# Changing a minibinder against the Colossin-B CNA-B domain

The target is the CNA-B domain of Colossin-B from Dictyostelium discoideum.

Target sequence: LGGVVVTLYNSVFERVFDAFGNLVKEKTTGEDGEYSFEDLYSGQYIVHFGLVEGYSFTQQYAGTDPEIDSNASPVDGY

Starting binder sequence: QEEEEEMRRIEAEFNAQAAAAIAAALAREEEEEGEEVEVELNFRFRLSSGREYSFSFRIRFRGGLITSITVSGNPPPGMTLILPVNN

Here is the predicted structure of the unmutated complex.
Amino acid sequence: LGGVVVTLYNSVFERVFDAFGNLVKEKTTGEDGEYSFEDLYSGQYIVHFGLVEGYSFTQQYAGTDPEIDSNASPVDGY
Amino acid sequence: QEEEEEMRRIEAEFNAQAAAAIAAALAREEEEEGEEVEVELNFRFRLSSGREYSFSFRIRFRGGLITSITVSGNPPPGMTLILPVNN
Repeated sequence: LGGVVVTLYNSVFERVFDAFGNLVKEKTTGEDGEYSFEDLYSGQYIVHFGLVEGYSFTQQYAGTDPEIDSNASPVDGY
Repeated sequence: QEEEEEMRRIEAEFNAQAAAAIAAALAREEEEEGEEVEVELNFRFRLSSGREYSFSFRIRFRGGLITSITVSGNPPPGMTLILPVNN
């Protein structure tokens, strides 16, 4: 699955500026290779993996199924 | 629905493992006074749907604080990782 957007936030969920004063840009995953957030100010960070805008998982968030009576931990094959 | 619950549980475990690895790295940094320390976190998990994700982070610390975060692999969408640090 490609098209995951990686966004970096500070501890108050604000966009982050690097040590050079540049807004840290979002990166899209799903391709080969790496991407990094360099030259960060010291602090706590939040990394969010979101969907590309034209592709949504939000319809699944509404699935508030009743609890499933199973060994909820790592479920192997059904 | 069940996949959403699994992802939330994996997200919680992911954050717990990251916090533990970071704490261990910070303890080592204290012994190596002044040097930059790097932690590599590798995650592999499989959803009940059969979907698998494999990804890793390389996090660099100096003075007990994060200075760099590198992400590689195929992380699942809809997750949020909180990278705690000491005050």

All structures and binding effects here are model predictions, and experiments might show something different.

## M79Y

Binder Met79 lies against target Phe49, and their backbones pair through hydrogen bonding. Applied to this binder, M79Y is predicted to be neutral for binding, so the parent sequence stays. The pose shifts, but tyrosine keeps both interactions, suggesting that its ring adds little.

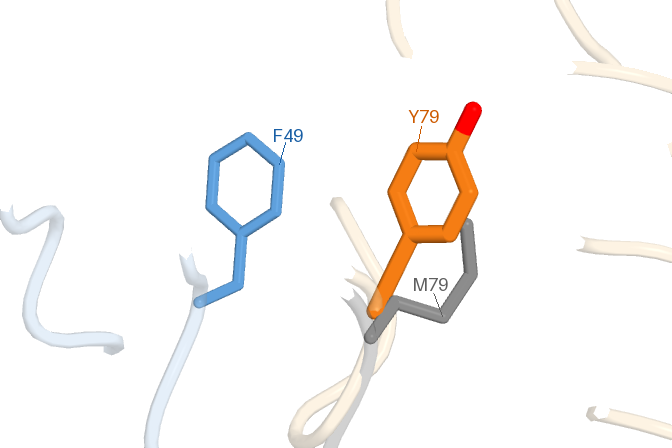
M79Y near target Phe49, with the old side chain gray, the new one orange and the target blue. Only one of the repeated predictions is pictured each time, with dashes for its possible hydrogen bonds; some don't hold up in repeat predictions, and the text doesn't count them.

## E2Y and E4I

Binder Glu2 and Glu4, in the first helix, have no lasting target contacts. In the E2Y/E4I variant, predicted recognition is about the same, and neither change is kept. Ile4 meets target Phe57 and Tyr61 in a shifted pose, while Tyr2 stays free. Binder Arg58 loses its salt bridge to target Glu34, possibly offsetting the gain.

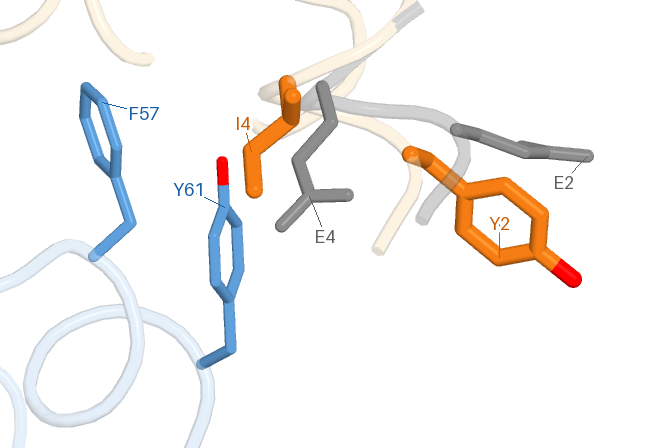
E4I and E2Y with target Phe57 and Tyr61.

## E4I

This candidate replaces only the binder's unengaged Glu4. I'd call E4I neutral for predicted binding, and the parent sequence stands. Ile4 again reaches target Tyr61, but this hydrophobic contact appears to bring little net benefit.

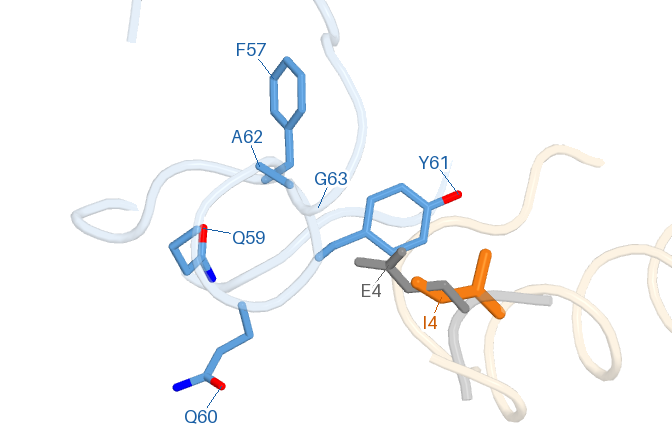
E4I with target Phe57 and Gln59 through Gly63.

## L65Y and P75F

Binder Leu65, in strand 3, touches target Ser42, while loop residue Pro75 rests on target Thr29 and Phe49. Together, L65Y and P75F are predicted to be neutral and are dropped. Both aromatic rings inherit the old partners, so their bulk seems tolerated without reward.

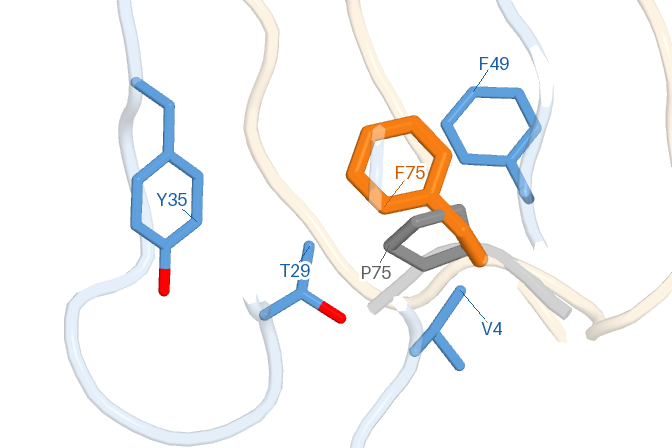
P75F with target Val4, Thr29, Tyr35 and Phe49.

## T67K and N86D

Binder Thr67, in strand 3, grazes target Phe37 through Leu40; loop residue Asn86 has no steady partner. In the T67K/N86D variant, predicted recognition is better, and it becomes the parent sequence.

The pose shifts, and Asp86 meets target Gly43. Binder Lys67 and Ile66 gain backbone hydrogen bonds to target Asp39, as does binder Gly64 to target Ser42. Longer strand pairing may explain the gain, though neither change can be credited alone.

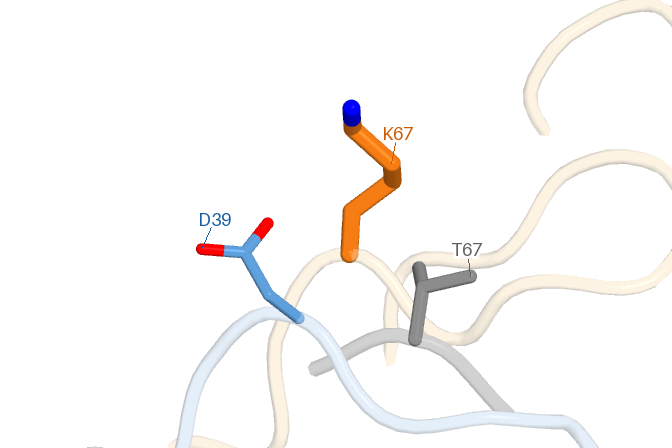
T67K with target Asp39.

## G64N, I66V and I82R

Binder Gly64, in a loop, pairs with target Ser42. Ile66 pairs with target Asp39 and Leu40 and nestles among Leu40, Tyr41, Ser42 and Tyr45; binder Ile82, in strand 4, touches target Gln44. I'd call this candidate a narrow predicted winner, and all three changes carry forward.

Asn64 and Val66 keep the backbone bonds, but valine packs only against target Leu40, and Arg82 merely brushes target Tyr45 and Ile46. These contacts do not explain the gain.

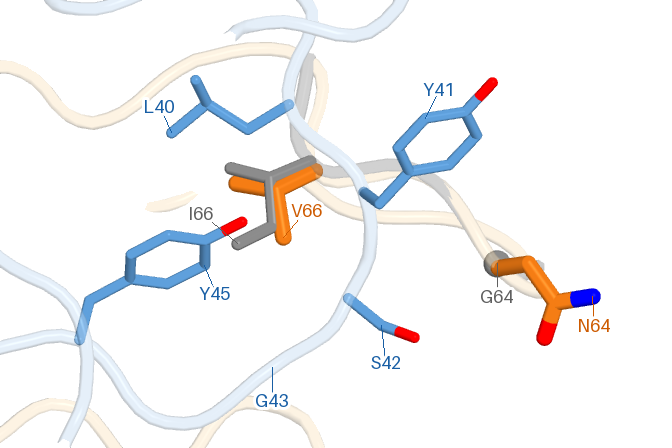
I66V and G64N with target Leu40 through Gly43 and Tyr45.

## V85T and D86L

Binder Val85, ending strand 4, pairs with target Gly43, which binder Asp86 also touches. V85T with D86L is predicted to be probably detrimental, so the parent sequence stays. Leu86 takes over the Gly43 backbone bond, leaving Thr85 with only glancing contact. A polar threonine may loosen the strand's end, but either change could be responsible.

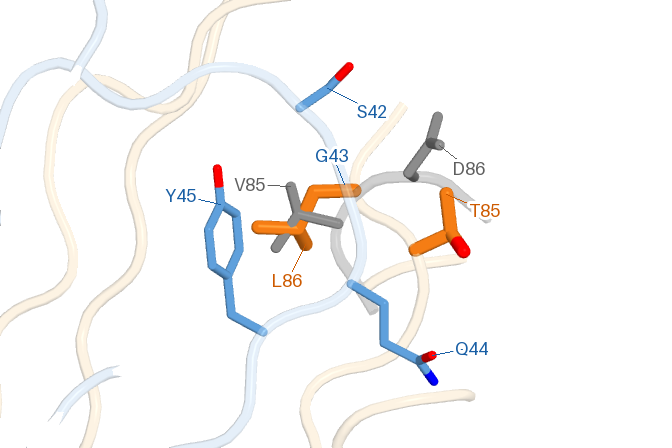
D86L and V85T with target Ser42 through Tyr45.

## L81M

Binder Leu81, in strand 4, pairs with target Val47. In the L81M variant, predicted recognition is slightly better, and the change is kept. Met81 preserves that pairing. Elsewhere, binder Arg58 regains its salt bridge to target Glu34 while other contacts come and go, so the benefit may be indirect.

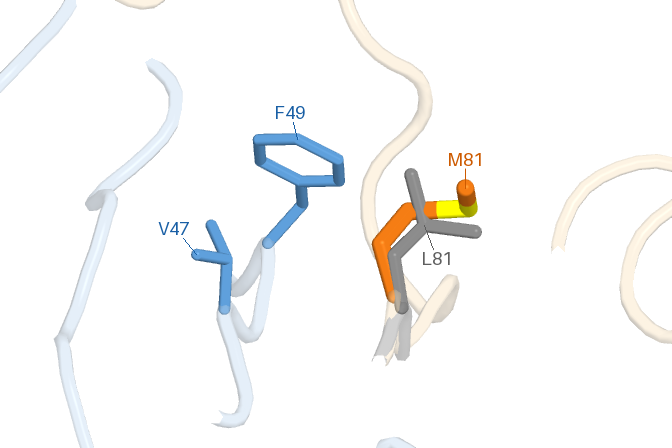
L81M with target Val47 and Phe49.

## T80N

Binder Thr80, in strand 4, only skims target Phe13, Ile46, Val47 and His48. I'd call T80N a slight winner for predicted binding, and it joins the parent sequence. Asn80 settles against target Phe13, Ile46 and His48 and hydrogen bonds to the histidine. Its amide reaches farther than threonine's hydroxyl, which plausibly suits this partly polar patch.

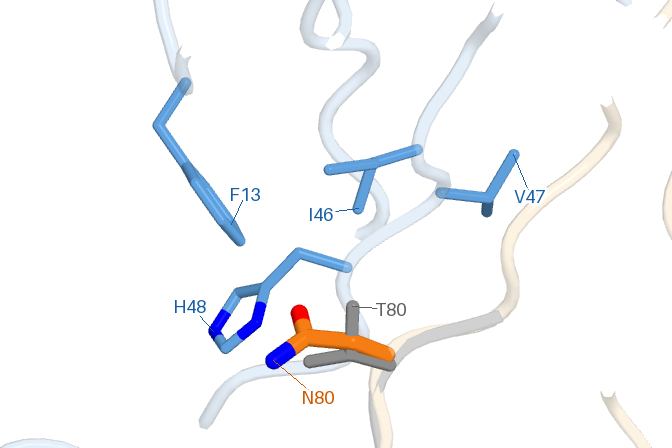
T80N with target Phe13, Ile46, Val47 and His48.

## N64G, M81I and R82Y

Binder Asn64 and Met81 pair with target Ser42 and Val47, respectively, and binder Arg82 leans on target Ile46. These changes are predicted to be neutral together and are set aside. Each replacement keeps its predecessor's contact, as is reasonable where backbone atoms do much of the work.

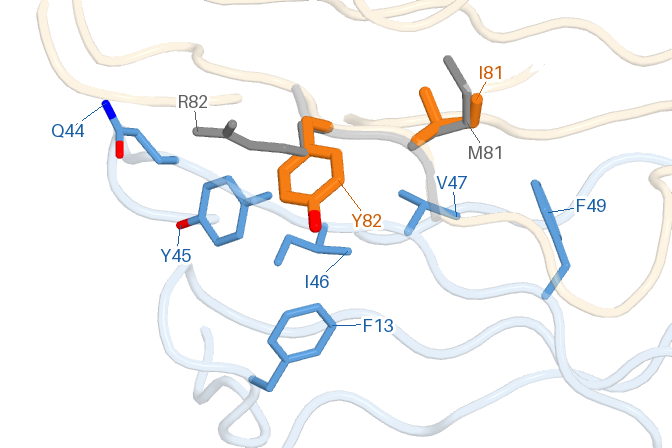
M81I and R82Y with target Phe13, Gln44 through Val47, and Phe49.

## S68L, I69V and G78V

In binder strand 3, Ser68 grazes target Phe37 and Glu38, while Ile69 pairs with target Phe37 and touches Leu40. Binder Gly78, in strand 4, pairs with target Phe49. In this variant, predicted recognition is far poorer, and the candidate is rejected.

No reliable pose emerges, so contacts cannot identify a cause. Altering both pairing strands at once may disturb their fit.

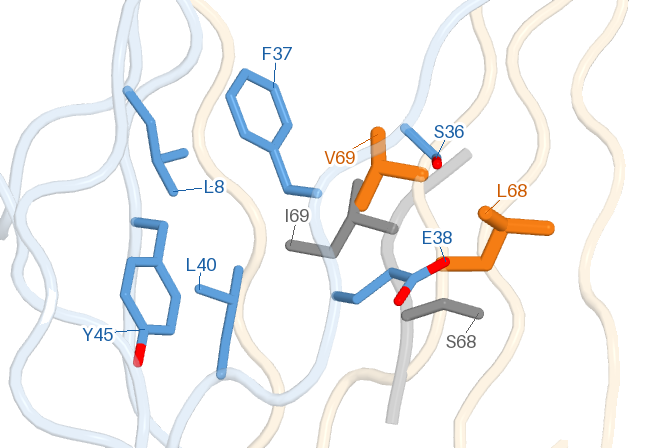
I69V and S68L with target Leu8, Ser36 through Glu38, Leu40 and Tyr45.

## E2P and Y53F

Binder Glu2, in the first helix, and Tyr53, in strand 2, make no persistent target contact. I'd call E2P with Y53F a predicted winner, and both carry forward. Neither new residue engages the target steadily, so contacts leave the gain unexplained. An effect on the binder's own fold is possible.

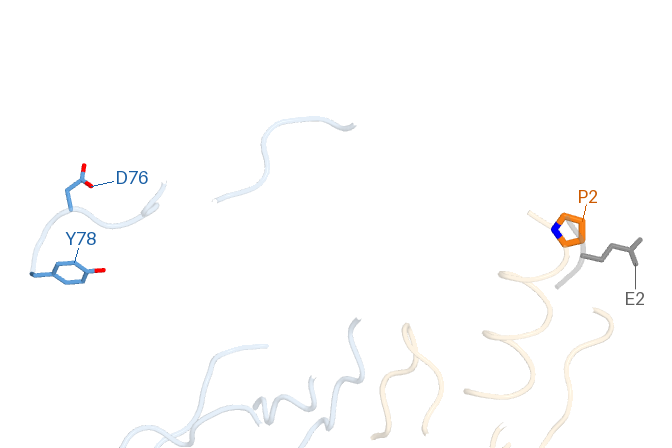
E2P with target Asp76 and Tyr78.

## M7I and L65M

Binder Met7, in the first helix, has no regular target partner, while Leu65 rests on target Tyr41. Applied together, M7I and L65M are predicted to be detrimental and are discarded. Ile7 stays unengaged, and Met65 adds contact with target Asp39. Losses elsewhere may outweigh this, including binder Arg58's salt bridge and binder Thr70's hydrogen bond to target Ser36.

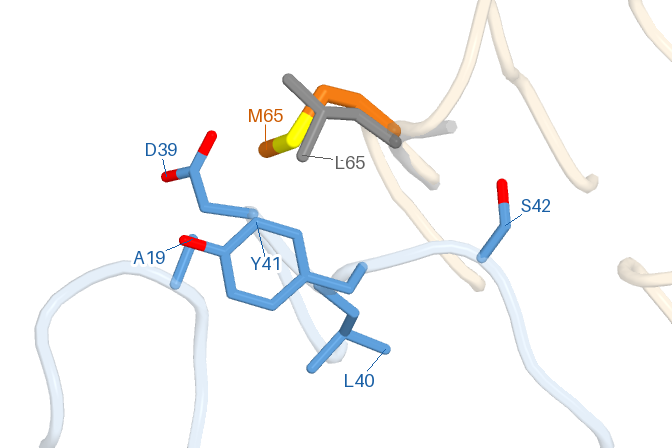
L65M with target Ala19 and Asp39 through Ser42.

## E3D, N64H and G78M

The binder's helical Glu3 lacks a steady contact; its Asn64 and Gly78 pair with target Ser42 and Phe49. In this variant, predicted recognition is intact but no better, so the parent sequence stays. Both backbone bonds persist, Asp3 remains free, and Met78 reaches target Leu51. Binder Glu52 approaches target Glu67, and their repulsion might offset the added packing.

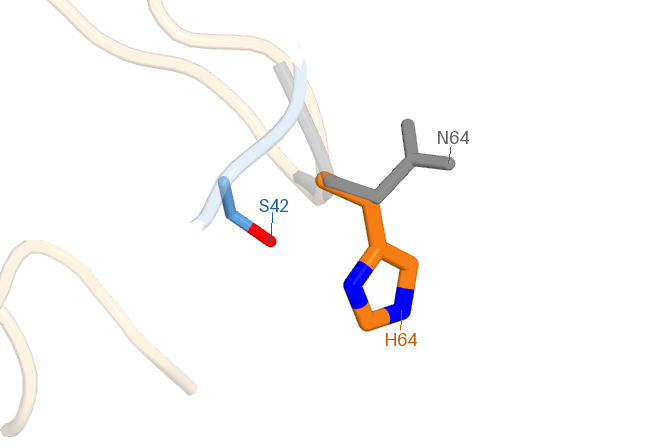
N64H with target Ser42.

## G78M

This candidate changes only binder Gly78, the backbone partner of target Phe49. I'd call G78M neutral for predicted binding, and it is not kept. Met78 retains the pairing and touches target Leu51 and Gln60. Glycine therefore seems dispensable here, although branched valine could behave differently from methionine.

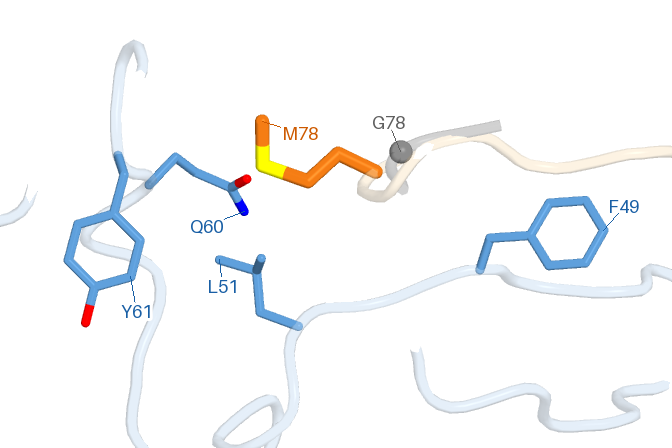
G78M with target Phe49, Leu51, Gln60 and Tyr61.

## V66I

Binder Val66 pairs with and lies against target Leu40. Restoring isoleucine is predicted to be neutral, so valine stays. Ile66 recovers a backbone bond to target Asp39 and packing against Tyr41, Ser42 and Tyr45. Either branched hydrophobic residue apparently suffices.

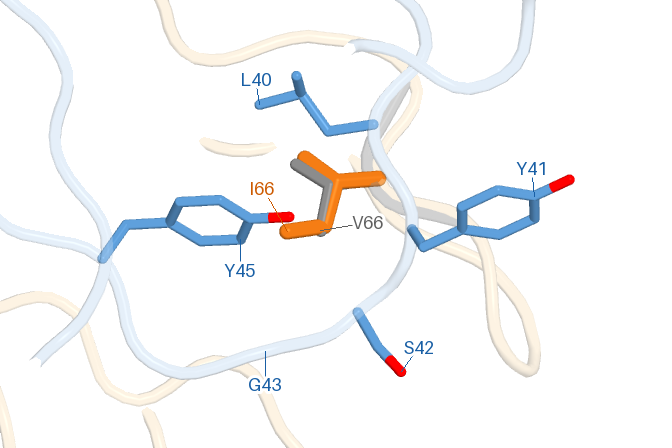
V66I with target Leu40 through Gly43 and Tyr45.

## N64H, L65M and G78M

Binder Asn64 and Gly78 pair with target Ser42 and Phe49, and binder Leu65 touches target Tyr41. In this variant, predicted recognition is essentially unchanged, and the parent sequence stands. All three contacts survive. Met65 is tolerated here even though binder Arg58 again loses its salt bridge, so neither feature fully explains the M7I/L65M decline.

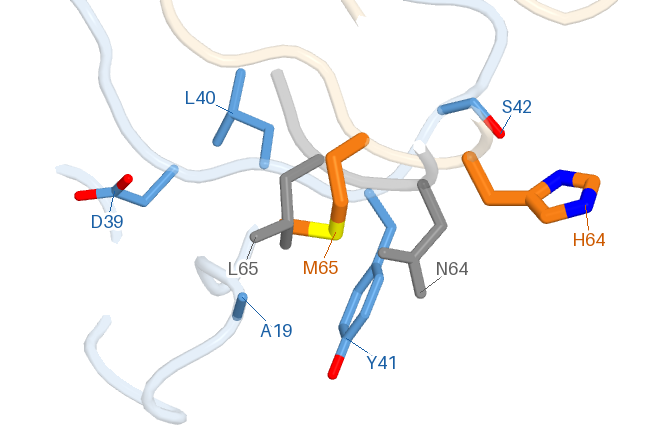
L65M and N64H with target Ala19 and Asp39 through Ser42.

## The resulting binder

The best design carries E2P, Y53F, G64N, I66V, T67K, T80N, L81M, I82R and N86D, and its predicted binding is far better than the starting binder's.

Final sequence: QPEEEEMRRIEAEFNAQAAAAIAAALAREEEEEGEEVEVELNFRFRLSSGREFSFSFRIRFRGNLVKSITVSGNPPPGMNMRLPVDN

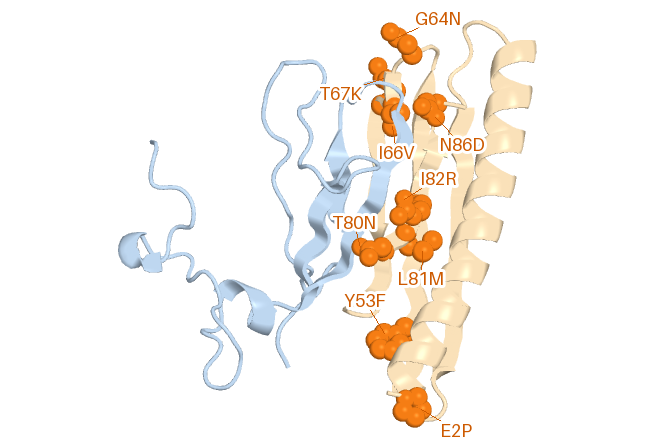
The final complex, with the target pale blue, the binder pale orange and side chains that differ from the start as orange spheres.

## What the predictions favor

The predictions favor extended backbone pairing along two target stretches: binder positions 64–71 against target Tyr35 through Ser42, and binder positions 78–85 against target Gly43 through Phe49.

Hydrophobic side chains support this framework. Binder Phe55, Phe57, Val71 and Pro75 gather around target Phe49, while binder Ile69 and either valine or isoleucine at 66 cover target Leu40. Polar binder residues Arg58, Thr70 and Asn80 meet target Glu34, Ser36 and His48, respectively. Only Asn80 and Met81 show individual benefits, both slight; Lys67 with Asp86, and Pro2 with Phe53, are favored as pairs.

Extra bulk at binder positions 78 or 79 brings no predicted gain, nor does isoleucine at 4. The combinations to avoid are S68L/I69V/G78V above all, then M7I/L65M and probably V85T/D86L.